# Mutation series on a PTEN minibinder

The target is the phosphatase tensin-type domain of Dictyostelium discoideum PTEN.

Target sequence: RRYQKNGYDLDLAYITDNIVAMGFPSEKVEGVFRNPMKDVQRFLDQYHKDHFKVYNLCSERVYDHSKFYGRVGYYPFDDHNAPQFEMIDAFCRDVDAWMKEDSKNIAVIHCKAGKGRTGLMICCWLMYCGMWKNTEDSLRFYAALRTYNQKGVTIPSQIRYVGYFGRSIRES

Starting binder sequence: LTKEQKQWLKERYDAMMQAAEKQADFRVADGKMTKKEKKQYMKDALKRTKEDIKDLAAEFEAENAAQ

Here is the predicted structure of the unmutated complex.
Amino acid sequence: RRYQKNGYDLDLAYITDNIVAMGFPSEKVEGVFRNPMKDVQRFLDQYHKDHFKVYNLCSERVYDHSKFYGRVGYYPFDDHNAPQFEMIDAFCRDVDAWMKEDSKNIAVIHCKAGKGRTGLMICCWLMYCGMWKNTEDSLRFYAALRTYNQKGVTIPSQIRYVGYFGRSIRES
Amino acid sequence: LTKEQKQWLKERYDAMMQAAEKQADFRVADGKMTKKEKKQYMKDALKRTKEDIKDLAAEFEAENAAQ
Repeated sequence: RRYQKNGYDLDLAYITDNIVAMGFPSEKVEGVFRNPMKDVQRFLDQYHKDHFKVYNLCSERVYDHSKFYGRVGYYPFDDHNAPQFEMIDAFCRDVDAWMKEDSKNIAVIHCKAGKGRTGLMICCWLMYCGMWKNTEDSLRFYAALRTYNQKGVTIPSQIRYVGYFGRSIRES
Repeated sequence: LTKEQKQWLKERYDAMMQAAEKQADFRVADGKMTKKEKKQYMKDALKRTKEDIKDLAAEFEAENAAQ
């Protein structure tokens, strides 16, 4: 799903009013990318100035964290894979701490396409923060908000790890 | 609209409204939103949801006609 308003055309979607999923913010020198870095920076500075933190989940690509004023969390794992369980927990604690600093704060999460890896972490966050108790509801919600075809997180190992994380929260 | 498209729009509508209410409830419970502010927030959420669903329905109708 794209954001197409007020002169913006970005591979970006609000999952909740404070959780944003997007495609990789590219500086245009690396082929076909859906999110020009300058447009993403302008969008975030216009609508969420001083109140956004970006979470890069890509193991294959990085950018200088100064692009987002040093407010970048780096939690990389490979495409089509699940991360180490401890990384999911660390990500959720990072987002939680950021959200508690100011009620205006948002988390902006991306991988390369902003769907599968991003979806894994967002679904885990939605259970961590208490919006959804069970894994199925979290996965269905993400797919409904991020996609047109109900196919959000589709890789079996990623789905399993969302389930493992959700169970660990309920049993803690 | 096809049966599948109607079901998708219903699921999206329900998801958007559920998320808005849960978000507002968390903020009321956390002292970051008053009950009056929640009422306005839910009115705004309903308006945005209806507009989003209307826009998507129009996109589906255009796609169906182009086939």

All structures and binding effects described here are computed predictions, not measurements.

Step 1. A19G+E21Q+E59D. In the starting binder, A19 rests against target M131 and F141, E21 has no stable contact, and E59 grazes target Y148. With these mutations, predicted binding goes up. G19 only brushes its old partners, Q21 and D59 hold no contact, and binder W8 leaves target Q150. The contacts do not explain the gain, and no single mutation can be credited. This becomes the working design.

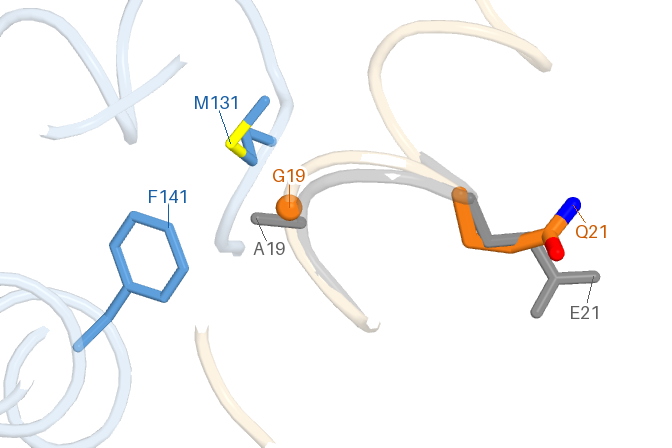
A19G and E21Q with target M131 and F141; old side chains are gray, new ones orange and target residues blue. In every panel, a dashed line is a polar contact in that particular model; a bond that most other predictions lack is treated as absent in the text.

Step 2. W8I. On binder helix 1, W8 lies against target T147 and Y148 and hydrogen-bonds to their backbone. With isoleucine in place, the binder is predicted to bind better. I8 gives up those bonds and sits against target Y148 and Q150, so a compact aliphatic group may fit this loop more easily than an indole. The mutation is kept.

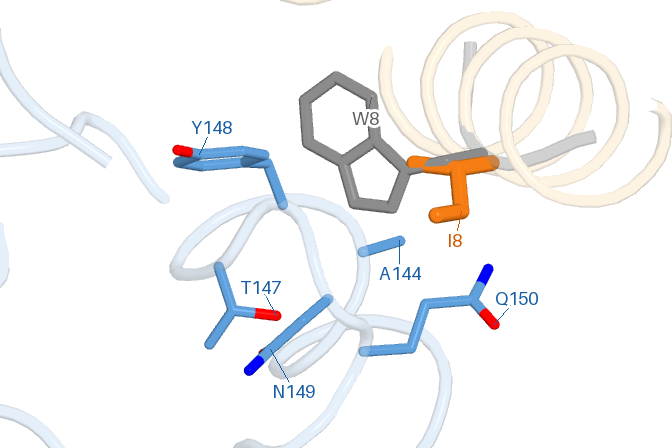
W8I with target T147, Y148 and Q150.

Step 3. R12K+F26M. On helix 1, R12 hydrogen-bonds to the backbone of target A144 and L145, near the like charge of target R1, while F26 covers target G130 and M131. Relative to the working design, modelled binding deteriorates sharply. K12 retains only the A144 bond, and M26 meets target C129 and M131. Binder A15 loses target F141, and binder Q23 loses target N18. A disturbance along the helix may be responsible, but neither mutation is isolated. The pair is dropped.

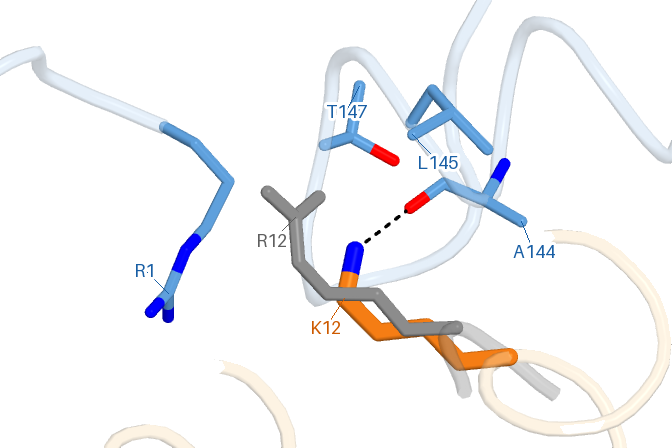
R12K with target R1, A144 and L145.

Step 4. E11Y. E11, on helix 1, only skims target R140, A144 and Q150. It would seem that tyrosine leaves predicted affinity about where it was. Y11 leans on Q150 while binder Q23 slips off target M131, possibly an even trade. E11 stays.

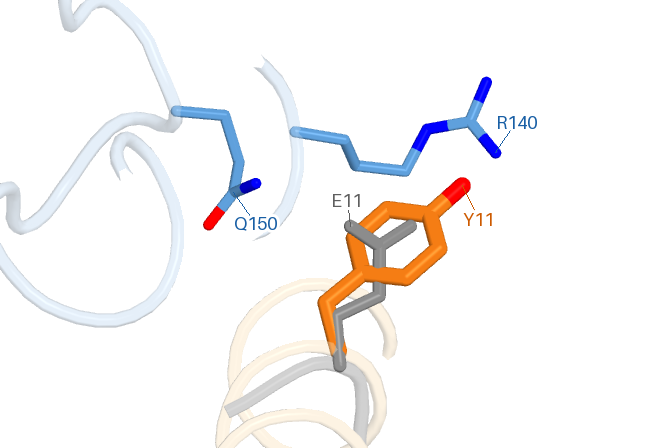
E11Y with target R140 and Q150.

Step 5. F26M+T49A. Binder F26 contacts target G130 and M131; T49, on helix 2, has no lasting partner. If both are mutated, computed binding goes up slightly. M26 touches only M131, and A49 makes no stable contact. Flexible methionine may suit the loop, or alanine may steady its helix. Both enter the working design.

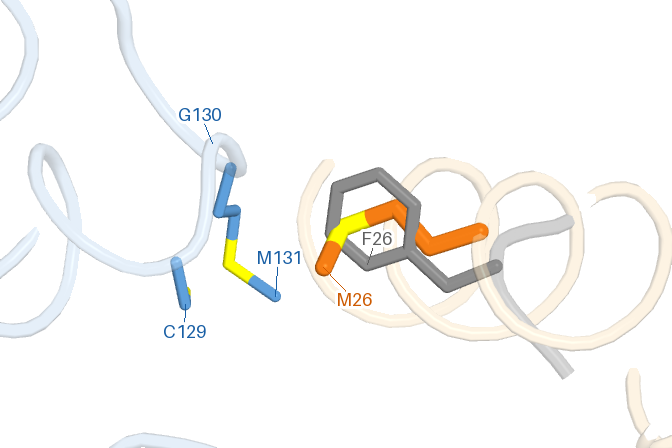
F26M with target C129, G130 and M131.

Step 6. A15D+R27Y. On helix 1, A15 nestles against target F141 and L145, and R27 forms a salt bridge with target D17. With this pair in place, the binder is expected to bind far worse. D15 pairs with target R140 but brings a charge against F141, and Y27 offers D17 only a hydrogen bond. Either burying a carboxylate or losing the D17 ion pair could be costly. Neither mutation is kept.

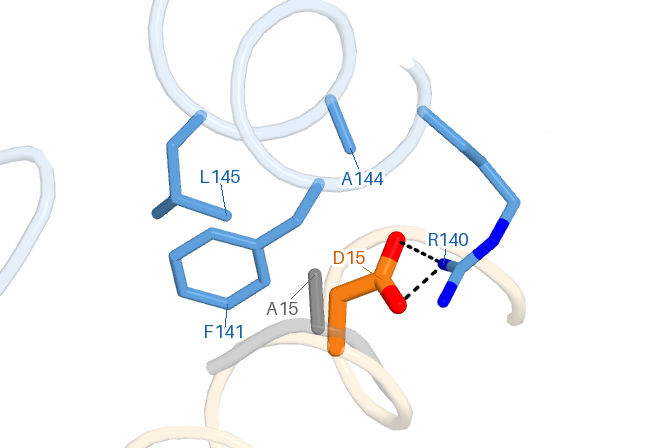
A15D with target R140, F141, A144 and L145.

Step 7. E11L+R27N. In the working design, E11 hydrogen-bonds to target Q150 and R27 pairs with target D17. Predicted binding deteriorates greatly. L11 still touches Q150, but N27 has no stable partner, and binder Q23 loses its bond to target N18. The missing salt bridge, shared with step 6, is the likelier cause. Both are discarded.

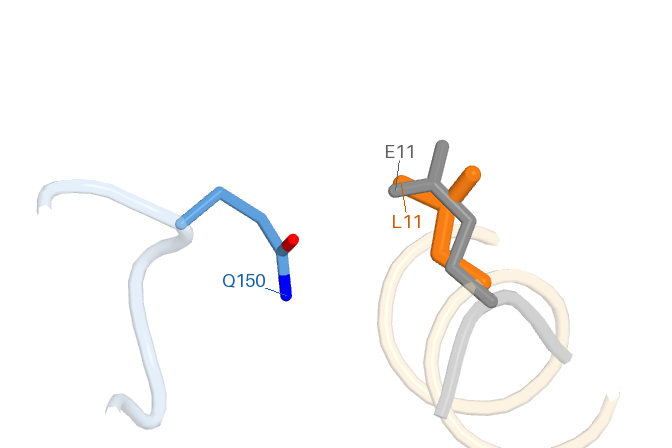
E11L with target Q150.

Step 8. Q23H+D55E. Q23, on helix 1, hydrogen-bonds to target N18 and lies against target M131; D55, on helix 2, grazes target K5. These mutations appear to leave computed affinity much lower. H23 makes only glancing contacts, and E55 still just grazes K5. Binder R27 loses target D17, which pairs with binder R48 instead. The rigid ring may fit this loop poorly. The working design is unchanged.

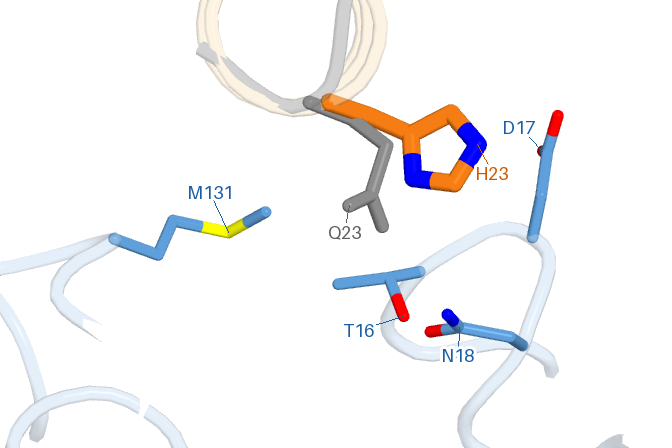
Q23H with target D17, N18 and M131.

Step 9. R12K+Q23M+D52E. Binder R12 touches target R1 and bonds to the A144 and L145 backbone. Binder Q23 engages target N18 and M131, and D52, on helix 2, pairs with target R1. With all three mutated, predicted binding roughly stays put. K12 keeps both backbone bonds, E52 keeps the salt bridge, and M23 trades the N18 bond for packing against target T16. Binder D59 also gains a bond to target Y148. These exchanges may balance out, and none is carried forward.

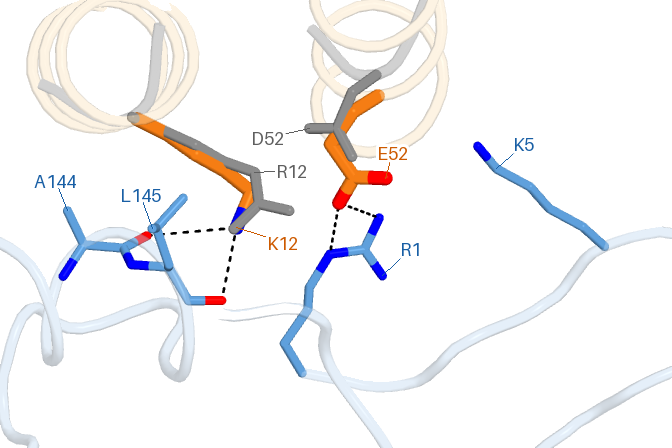
R12K and D52E with target R1, K5, A144 and L145.

Step 10. I8K+A15V. Binder I8 rests on target Y148, and binder A15 on target F141 and L145. With these substitutions, the binder is predicted to bind much worse. K8 leaves Y148 and makes a backbone hydrogen bond with target Q150, while V15 meets target R140, F141 and A144. Binder R12 and K22 each lose a bond to the target backbone. Valine may wedge the helix outward, or lysine may be a poor substitute for nonpolar packing. Both are set aside.

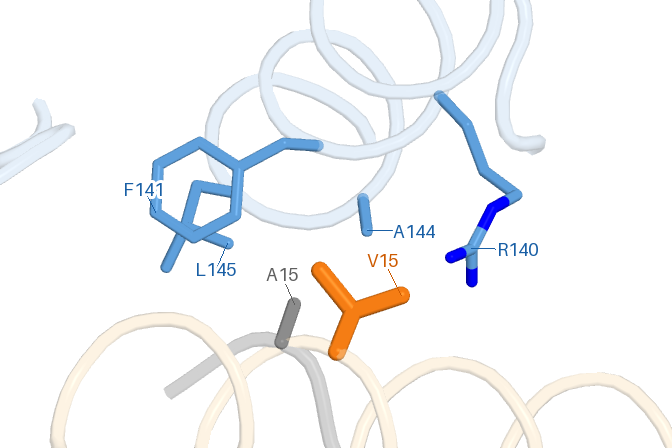
A15V with target R140, F141, A144 and L145.

Step 11. Q18I+G19K+Q23T. Along helix 1, Q18 brushes target W132, G19 skims target M131 and F141, and Q23 contacts target N18 and M131. Against the working design, modelled binding deteriorates severely. The binder adopts a different pose, with K19 paired to target D17, T23 grazing target S103, and I18 without a stable partner. Lysine may not fit the nonpolar space beside position 19, though the other mutations could contribute. The set is dropped.

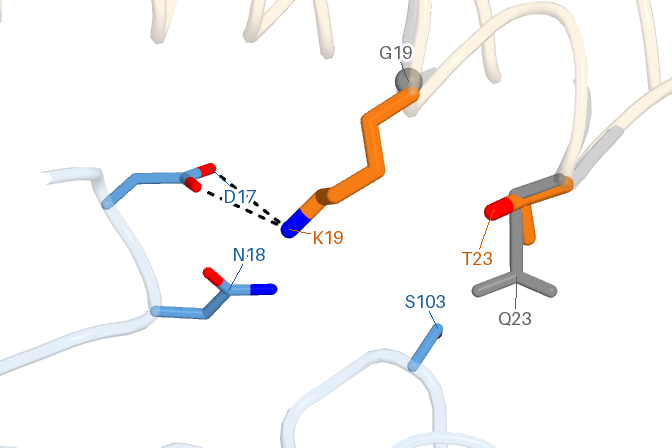
Q23T and G19K with target D17, N18 and S103, the old binder overlaid on the new pose.

Step 12. Q7K+Y41K. Binder Q7 has no lasting contact; Y41, on helix 2, both touches and hydrogen-bonds to target D17. The pair seems to leave predicted affinity lower. K7 remains free, and K41 forms a salt bridge with D17, but binder A15, K22 and Q23 each lose a contact. An added ion pair apparently does not replace the fit of the tyrosine. Neither mutation is retained.

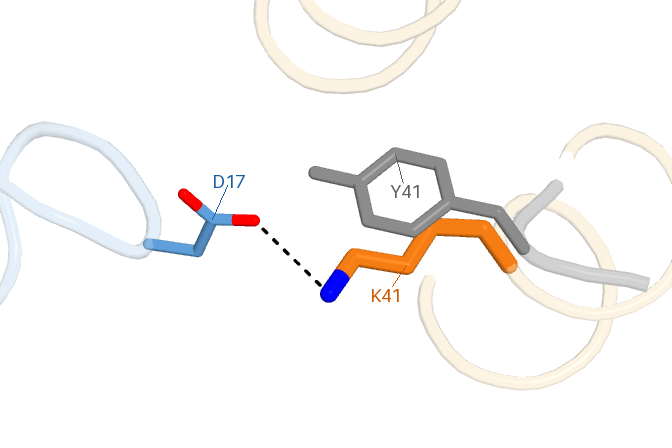
Y41K with target D17.

Step 13. K35E. K35, on helix 2, makes no stable contact with the target. If its charge is reversed, computed binding stays about level. E35 also has no partner, which probably explains the tolerance, although binder Y41 loses its packing against target D17. K35 stays.

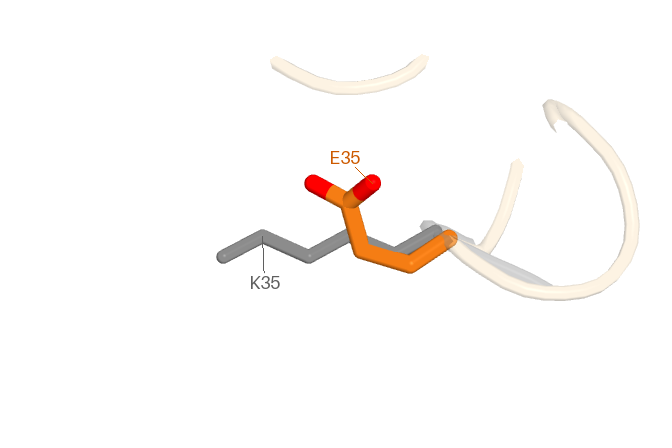
K35E, with no target residue near enough to draw.

Step 14. Q23M+D52E. Binder Q23 contacts target N18 and M131, and binder D52 pairs with target R1. With both replaced, the binder is expected to bind worse. M23 lies against target T16 and M131, and E52 bridges target R1 and K5. Losing the N18 bond may outweigh these gains. Step 9 differs only by R12K, so lysine seems to compensate in this background, for reasons the contacts leave unclear. The pair is not kept.

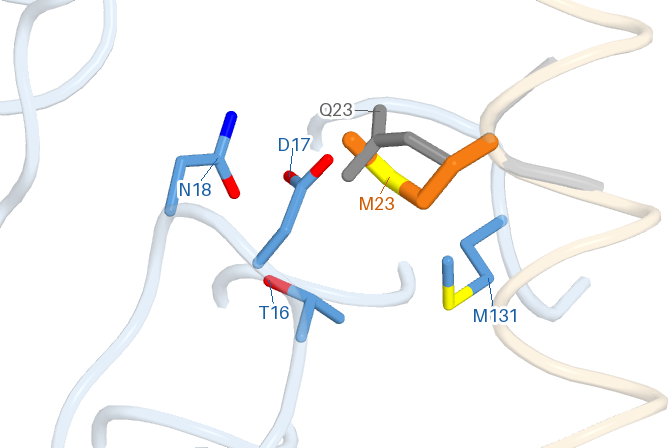
Q23M with target T16, N18 and M131.

Step 15. R12Y. Binder R12 bonds to the backbone of target A144 and L145 while sitting close to the positive target R1. Relative to the working design, predicted binding is essentially unchanged. Y12 hydrogen-bonds to R1 and lies against R1 and L145. Relief of charge repulsion may offset the lost backbone bonds. R12 stays.

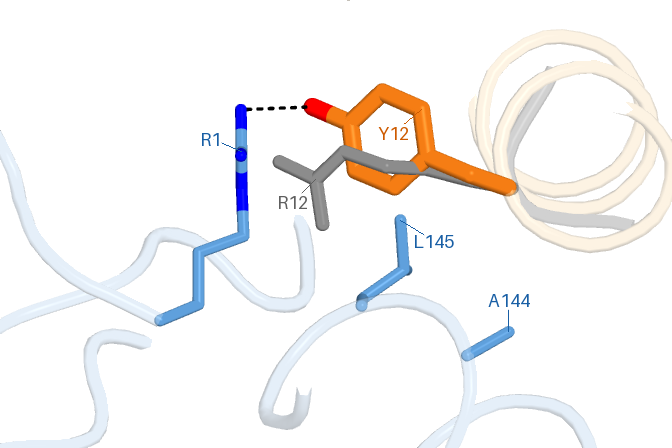
R12Y with target R1, A144 and L145.

Step 16. R27V. Binder R27 forms a salt bridge with target D17. Valine appears to leave modelled affinity far lower. V27 holds no contact, and binder I8, A15 and Q23 lose target Y148, L145 and N18, respectively. This mutation isolates position 27 and suggests that its ion pair helps seat the whole helix. R27 stays.

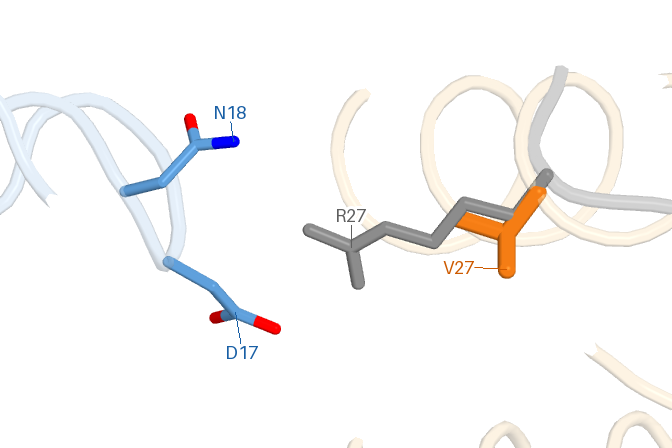
R27V with target D17 and N18.

Step 17. R12W+R27K. Binder R12 holds the backbone of target A144 and L145, and binder R27 pairs with target D17. If both arginines are replaced, predicted binding goes down steeply. W12 lies against target R1 and L145 without hydrogen bonds, while K27 keeps the salt bridge. Binder D52 loses its ion pair with R1, and binder K22 its bond to target M131. Tryptophan may crowd the site, or lysine may lack the geometry of arginine. Both are dropped.

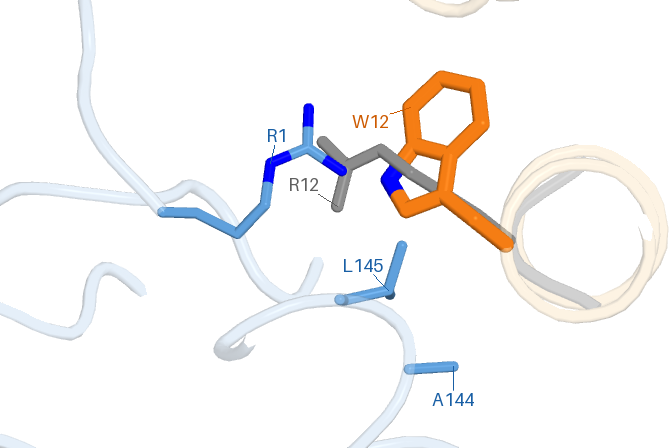
R12W with target R1, A144 and L145.

Step 18. G19F+K22W+Q23E. On helix 1, G19 skims target M131 and F141, K22 lies across target M131 and W132 and bonds to the M131 backbone, and Q23 bonds to target N18. With these three in place, the binder is predicted to bind far worse. No reliable bound arrangement emerges, so new contacts cannot be read. Two bulky rings and an acid near target D17 could each interfere. None is kept.

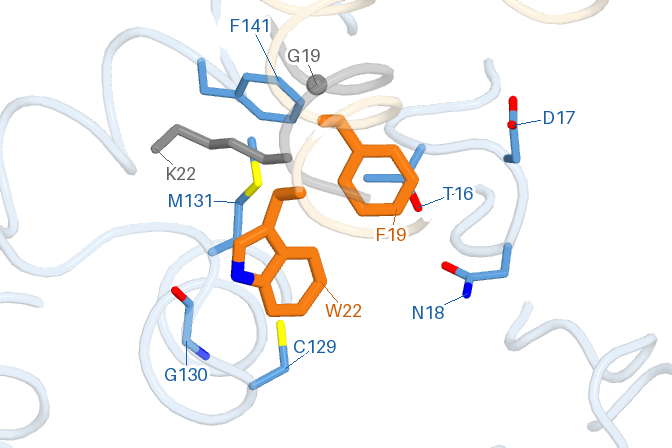
K22W and G19F with target D17, N18, M131 and F141.

The best design overall is the working design from step 5, carrying W8I+A19G+E21Q+F26M+T49A+E59D. It is predicted to bind far better than the start, with a confidently modelled interface.

Final sequence: LTKEQKQILKERYDAMMQGAQKQADMRVADGKMTKKEKKQYMKDALKRAKEDIKDLAADFEAENAAQ

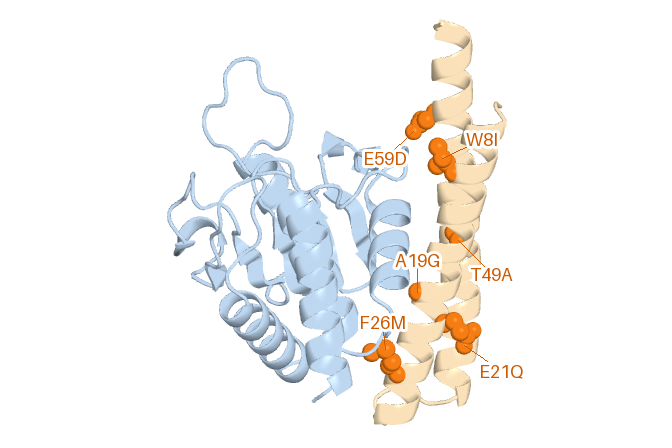
The final complex, with the target pale blue, the binder pale orange and side chains that differ from the start as orange spheres.

The predictions favor a binder that holds the target's D17 and N18 loop with arginine at 27, tyrosine at 41 and glutamine at 23. The evidence is most direct for R27. Facing target M131, F141 and L145, they favor small side chains: alanine at 15 and glycine at 19. Binder K22 and M26 cover target M131, and isoleucine at 8 suits the Y148 loop better than tryptophan. On helix 2, acidic D52 and D59 pair with target R1 in the final model, while L56 and F60 rest against target R1 and Y148, respectively.

Binder position 12 accepts arginine or tyrosine, both of which hydrogen-bond to the target, whereas lysine there depends on the background. E11Y and K35E make little predicted difference. The predictions disfavor removing R27 and, judging from combined mutations only, putting bulk or charge at 15 or 19, placing lysine at 8 or 41, or giving up the bond from binder Q23 to target N18.